Mutating a minibinder against a DUF4157 domain-containing protein from Bacteriovoracaceae

Target sequence: MKKLSLFLLTVMSLNLFANGPAPAQLRYTEEFILEQVLKLKNWEYRPDVPMPSFHYASKTPLEVFQNAIEEQWGMRPDLITNAFAVKHNMIFILDEAVYYESKGRCMDDSVAHELTHYVQSKYRGWDMNDDSLEWDAIDIQTQFREKFCK

Starting binder sequence: MERRERRRASLERILEMLREALEDMSPAEFRNYYLDMQQMMARYIAGHNAEMFREFRRVMRSRDPAAIEEFAKKLEAYIDEELR

All structures and binding effects described here are computed predictions, and none has been measured.

1. What does Arg54Tyr do to the starting binder? It is predicted to impair binding. In helix 3, Arg54 lies against target Met75 and hydrogen-bonds to the backbone of target Gly74. Tyrosine keeps only the packing, so the lost bond probably matters. The starting binder remains the template, the best design so far, which is replaced only when a mutant improves on it.

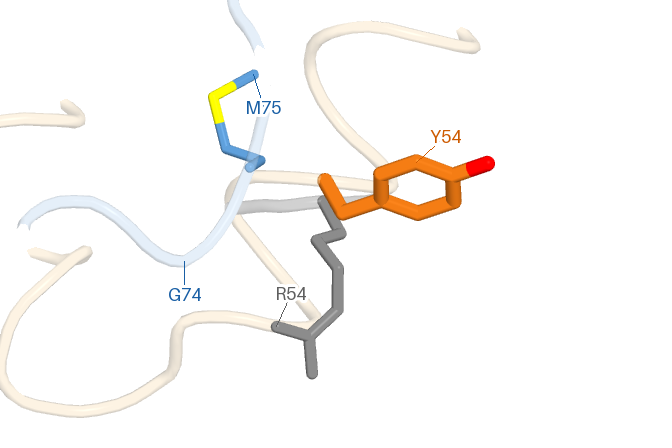
Arg54Tyr beside target Gly74 and Met75, with the old side chain gray, the new one orange and target residues blue. In every panel, a dashed line is a polar contact in that particular model; a bond that most other predictions lack is treated as absent in the text.

2. How does Arg3Lys in helix 1 fare? The predicted effect is strongly negative. Arg3 forms a salt bridge with target Asp130 and rests on target Trp135, whereas the mutant cannot be placed reliably on the target. Lysine keeps the charge, so arginine's reach or flat guanidinium group may be what counts.

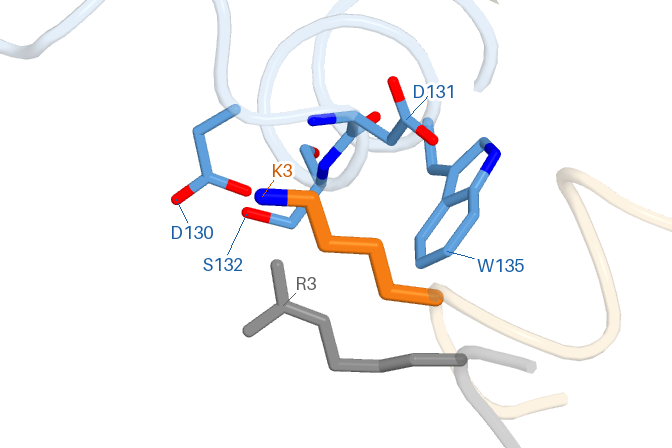
Arg3Lys overlaid on the template's pose, near target Asp130 and Trp135.

3. What about Arg31Lys in helix 2? Predicted binding is essentially unchanged, and the template stays. Both side chains form a salt bridge with target Glu96, suggesting that a positive charge is enough here.

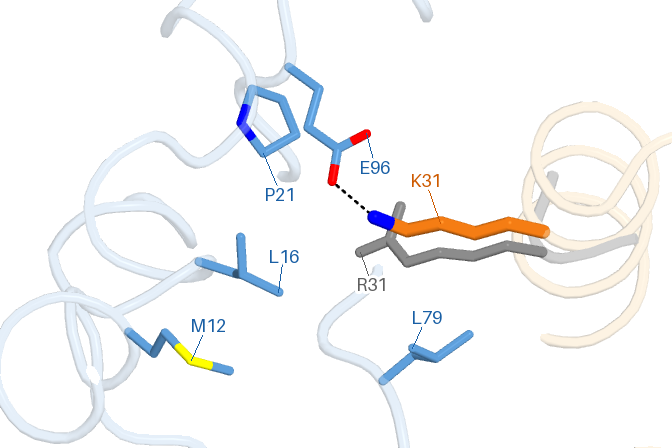
Arg31Lys with target Leu79 and Glu96.

4. What comes of Ala28Val + Tyr34Asn + Ala42Gly + Arg63Glu? The modelled interface deteriorates sharply, leaving no dependable binding mode. In the template, Tyr34 contacts target Asp78 and Leu79, Ala42 touches target Trp73, and the other two positions make no stable contact. Losing an aromatic ring or loosening helix 2 with glycine could contribute, but the mutations cannot be separated.

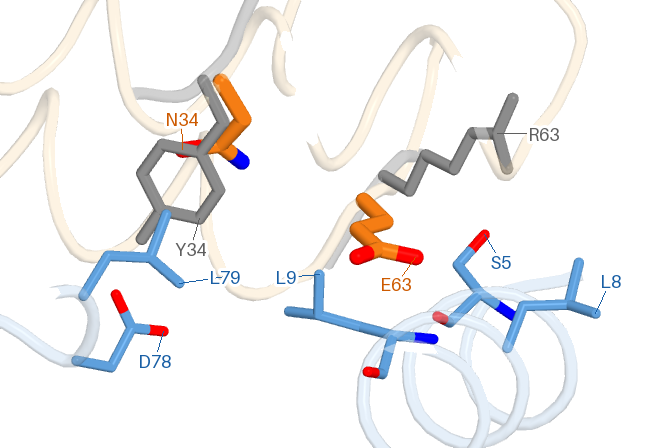
Tyr34Asn and Arg63Glu overlaid on the template's pose, with target Ser5, Leu8, Leu9, Asp78 and Leu79.

5. What does Ala42Glu do on its own? It is expected to reduce affinity greatly. Alanine's methyl group in helix 2 sits against target Trp73, and with glutamate no convincing complex emerges. A larger, charged group probably fits poorly against this aromatic surface.

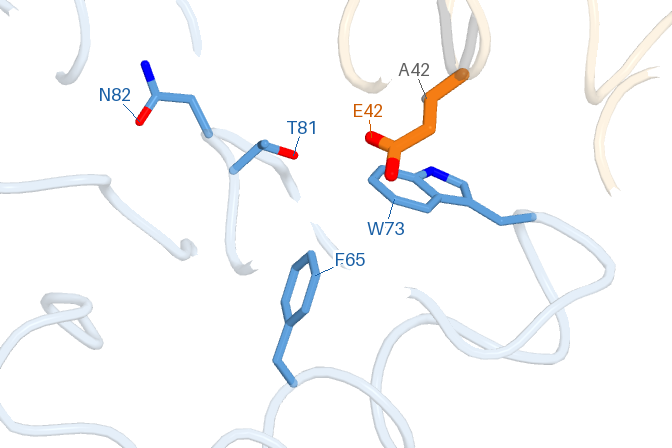
Ala42Glu overlaid on the template's pose, among target Phe65, Trp73, Thr81 and Asn82.

6. Does Ala28Met make a difference? It is computed to be neutral and is not kept. Neither side chain at this helix 2 position makes a lasting contact with the target.

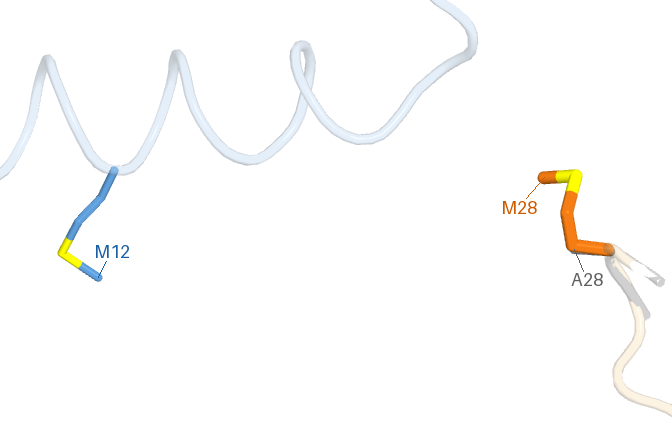
Ala28Met with target Met12.

7. How does Ala28Thr + Leu35Val + Ala46Glu + Arg63Glu compare with the template? It is predicted to impair binding severely, and its placement is uncertain. Binder Leu35 had packed against target Leu79, Thr81 and Leu94, and loop residue Ala46 against target Trp73. Shortening the first or charging the second could be responsible, though neither is tested alone.

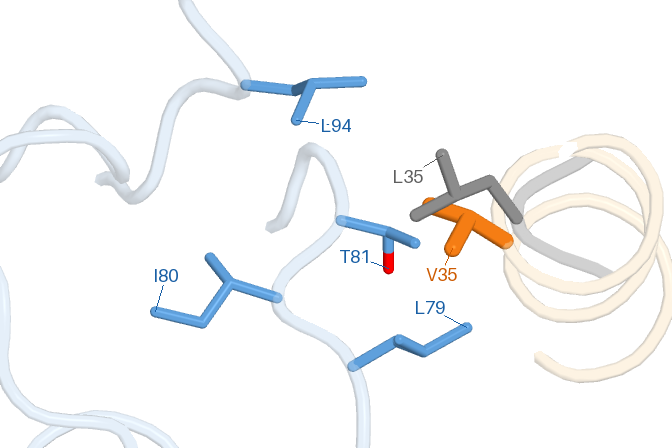
Leu35Val overlaid on the template's pose, near target Leu79, Thr81 and Leu94.

8. What follows from Ser62Leu in helix 3? The mutation is computed to be highly unfavorable, with no reliable bound arrangement. Ser62 has no persistent target contact, so the contacts do not explain this result.

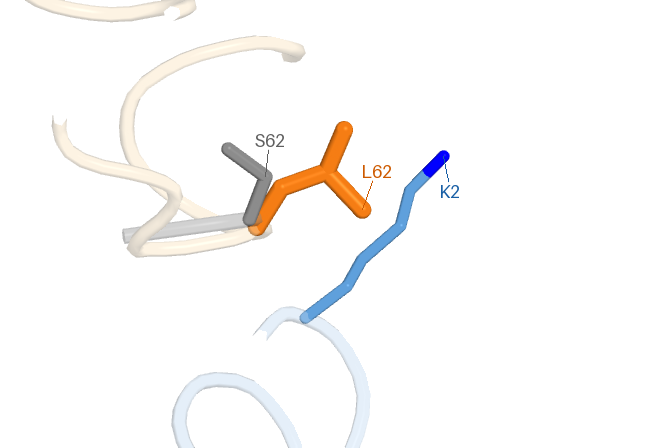
Ser62Leu overlaid on the template's pose, with target Lys2.

9. What is the effect of Leu35Thr + Asp36Asn + Ala42Leu + Arg63Tyr? The predicted effect is strongly negative, and the mutant finds no trustworthy fit. In the template, Asp36 hydrogen-bonds to target Tyr99 and pairs with target Lys103. Removing that charge, shrinking binder Leu35 or crowding target Trp73 with leucine might each contribute.

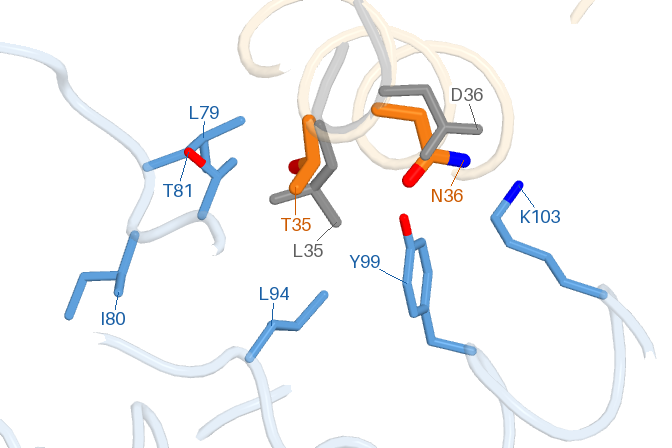
Leu35Thr and Asp36Asn overlaid on the template's pose, with target Leu79, Leu94, Tyr99 and Lys103.

10. What happens with Leu35Tyr in helix 2? It is predicted to improve binding, and this mutant becomes the template. Tyrosine retains leucine's packing against target Leu79, Thr81 and Leu94, extends to target Glu96 and Tyr99, and hydrogen-bonds to that glutamate. A ring tipped with a hydroxyl appears to suit this hydrophobic patch with its polar rim.

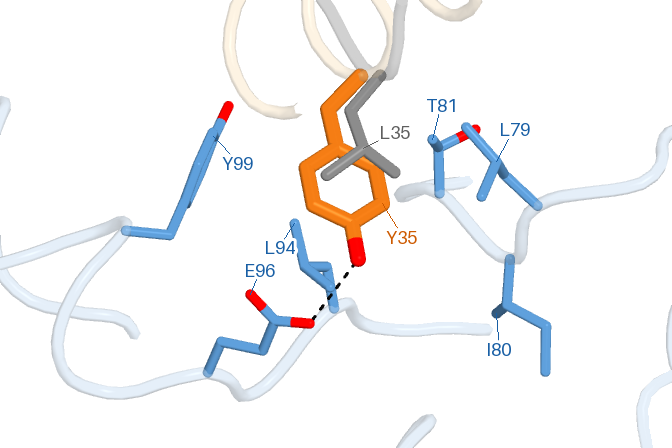
Leu35Tyr among target Leu79, Thr81, Leu94, Glu96 and Tyr99.

11. How does Tyr35Lys fare at the same site? It is expected to reduce affinity, so Tyr35 stays. Lysine still touches target Leu79, Thr81 and Leu94 and forms a salt bridge with target Glu96, but loses the contact with target Tyr99. The charge pair apparently cannot replace the ring's broader packing.

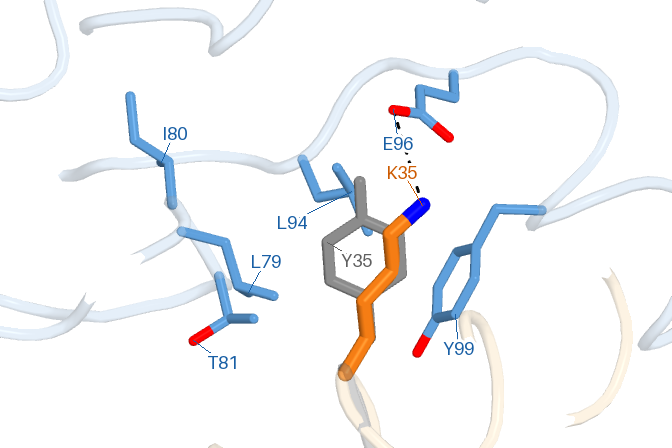
Tyr35Lys with target Leu79, Leu94, Glu96 and Tyr99.

12. Does Arg6Lys in helix 1 change anything? Predicted affinity stays about level, and Arg6 is retained. Either side chain lies against target Trp135, probably a role that both long chains can fill.

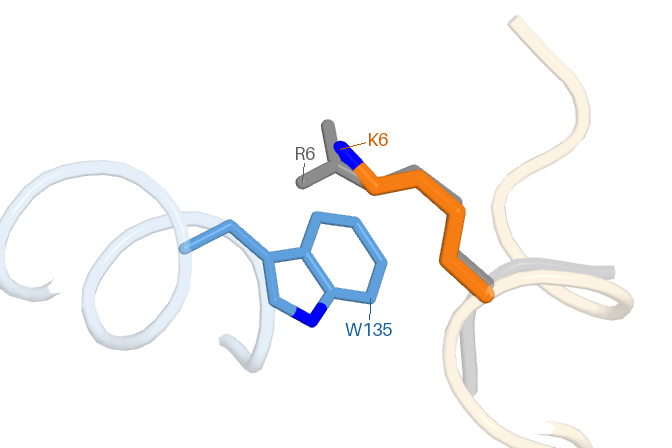
Arg6Lys beside target Trp135.

13. What results from Asn32Gln + Arg43His + Arg54Met + Arg57Gln? The modelled interface deteriorates markedly. In helix 2, Arg43 had formed salt bridges with target Glu114 and Glu134; histidine hydrogen-bonds to the latter but makes neither bridge. Binder Met54 loses the bond to target Gly74, while Gln32 gains packing on target Tyr99 and Gln57 keeps the backbone bond to target Arg76. The lost bridges are a plausible cause, though not an isolated one.

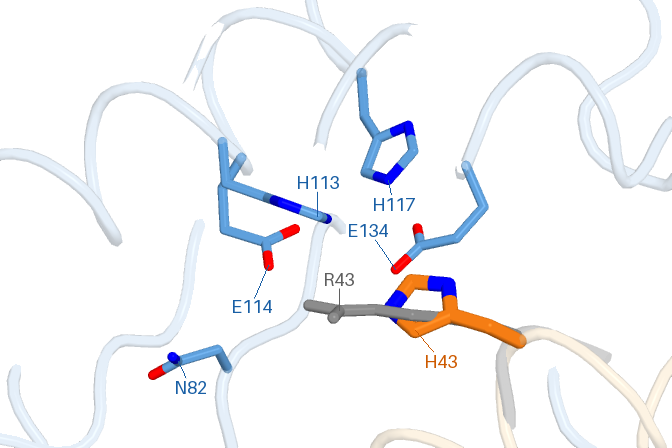
Arg43His with target His113, Glu114, His117 and Glu134.

14. What does Arg57Trp do in helix 3? It is computed to be very unfavorable. Tryptophan preserves packing on target Met75, Pro77 and Asp78 but drops the backbone hydrogen bond to target Arg76. Binder Gln38 also loses its contact with target Trp73 and its bond to target Leu79, suggesting that the bulky ring disturbs how helix 2 sits.

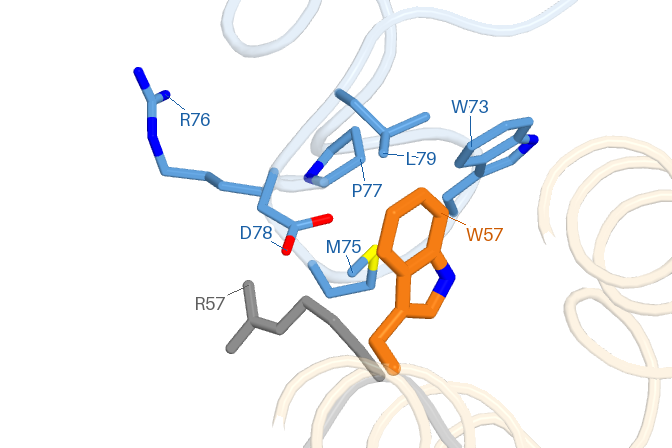
Arg57Trp beside target Met75, Arg76, Pro77 and Asp78.

15. What comes of Asn32Phe + Gln39Met + Tyr44Phe + His48Lys? The set is expected to enhance affinity, and all four mutations enter the template. In helix 2, Phe32 covers target Val98, Tyr99 and Ser102, a surface that asparagine only grazed. Met39 stays against target Thr81 and Asn82 without glutamine's hydrogen bonds, and Phe44 keeps tyrosine's contacts with target Asp131, Glu134 and Trp135. In the binder loop, Lys48 turns a marginal contact into a salt bridge with target Asp131 and a backbone hydrogen bond to target Asn129. The added packing and charge pairing may both help, but no single mutation can be credited.

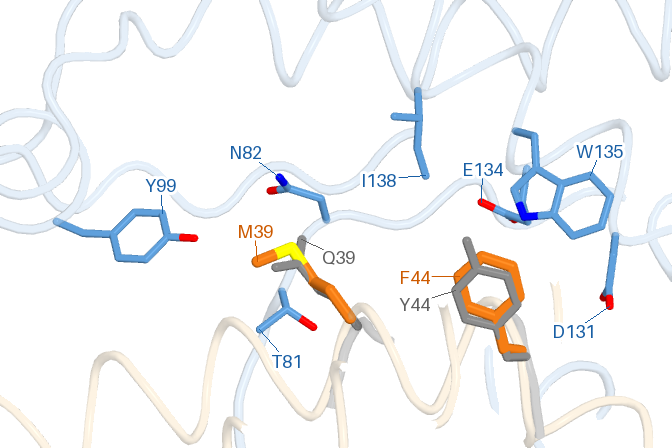
Tyr44Phe and Gln39Met with target Thr81, Asn82, Asp131, Glu134 and Trp135.

16. How does Ala50Lys in helix 3 compare? It is predicted to impair binding greatly. Alanine only brushes target Trp73 and Gly74, and lysine makes no stable contact. Elsewhere, binder Ser10, Phe44 and Ala46 lose contacts with target Trp135, Asp131 and Trp73, respectively. The binder may shift, although the local contacts do not show why.

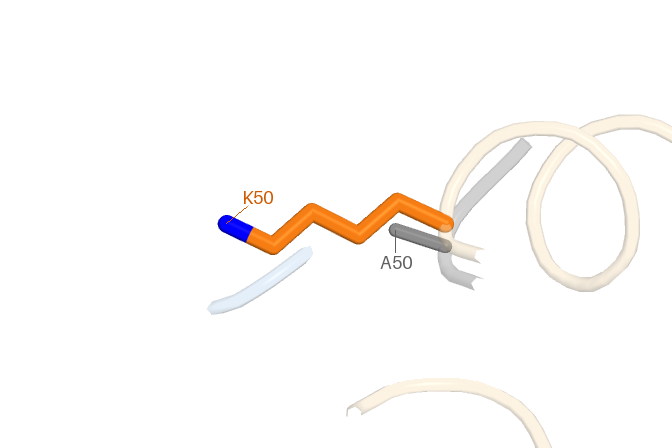
Ala50Lys with the template overlaid on the mutant's pose and no target residue near enough to draw.

17. What happens with Arg57Asn? The predicted effect is roughly neutral, and the template keeps arginine. Asparagine still touches target Met75 but gives up the bond to target Arg76 and the salt bridge with target Asp78. These links seem dispensable in this template, which points to bulk as tryptophan's likelier problem.

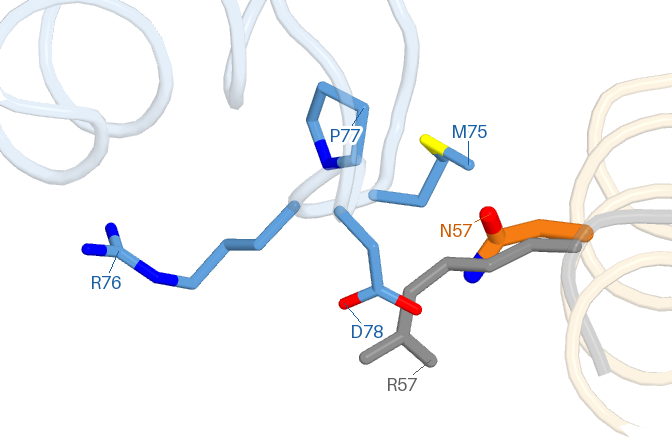
Arg57Asn beside target Met75, Arg76, Pro77 and Asp78.

18. What is the effect of Arg6Tyr + Arg31Lys + Phe53Ala + Arg54Lys? It is computed to be strongly unfavorable and is not kept. Binder Tyr6 adds contacts around target Trp135, and Lys31 still pairs with target Glu96. In helix 3, however, positions 53 and 54 let go of target Trp73, Gly74 and Met75, and binder Gln38 also loses its contact with that tryptophan. Releasing this patch probably outweighs the gains, though the individual effects are unresolved.

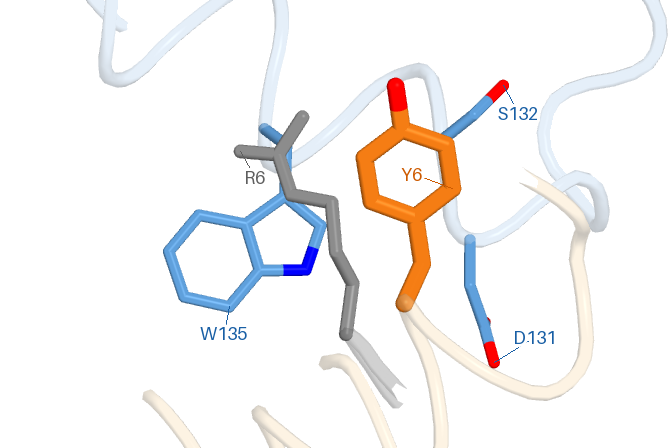
Arg6Tyr with target Asp131, Ser132 and Trp135.

The best design overall is mutant 15, which carries Asn32Phe + Leu35Tyr + Gln39Met + Tyr44Phe + His48Lys. Its interface is modelled with confidence, and it is predicted to bind better than the starting binder.

Final binder sequence: MERRERRRASLERILEMLREALEDMSPAEFRFYYYDMQMMMARFIAGKNAEMFREFRRVMRSRDPAAIEEFAKKLEAYIDEELR

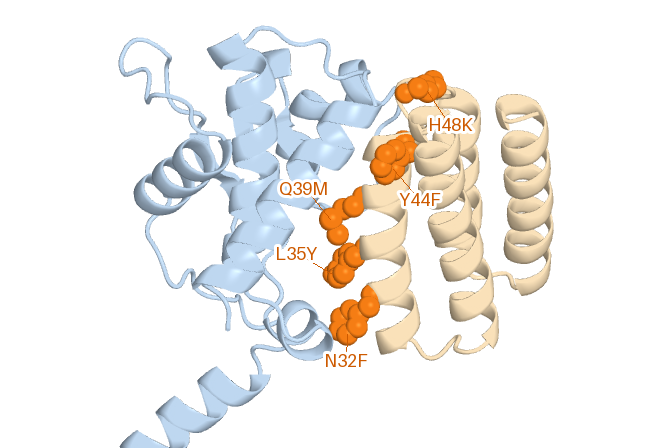
The final complex, with the target pale blue, the binder pale orange and side chains that differ from the start as orange spheres.

The predictions favor a binder that lays helix 2 across the target, with tyrosine at position 35 spanning target Leu79, Thr81, Leu94 and Tyr99 and bonding to target Glu96. They also favor, as a group, hydrophobic Phe32, Met39 and Phe44 with positively charged Lys48. Around target Trp73 and Met75, the preferred binder has small side chains at 42 and 46, glutamine at 38, an aromatic ring at 53 and a hydrogen-bonding arginine at 54.

Complementary charges complete the modelled interface: binder Arg3, Arg7, Arg31 and Arg61 meet target Asp130, Asp131, Glu96 and Asp78, respectively, Arg43 bridges target Glu114 and Glu134, and Asp36 pairs with target Lys103. Lysine is tolerated at binder positions 6 and 31, as is asparagine at 57. The predictions argue against lysine at 3, 35 or 50, glutamate at 42, tyrosine at 54, tryptophan at 57 and leucine at 62. Replacing Arg43 or Phe53 also looks risky, although that evidence comes only from combined mutations.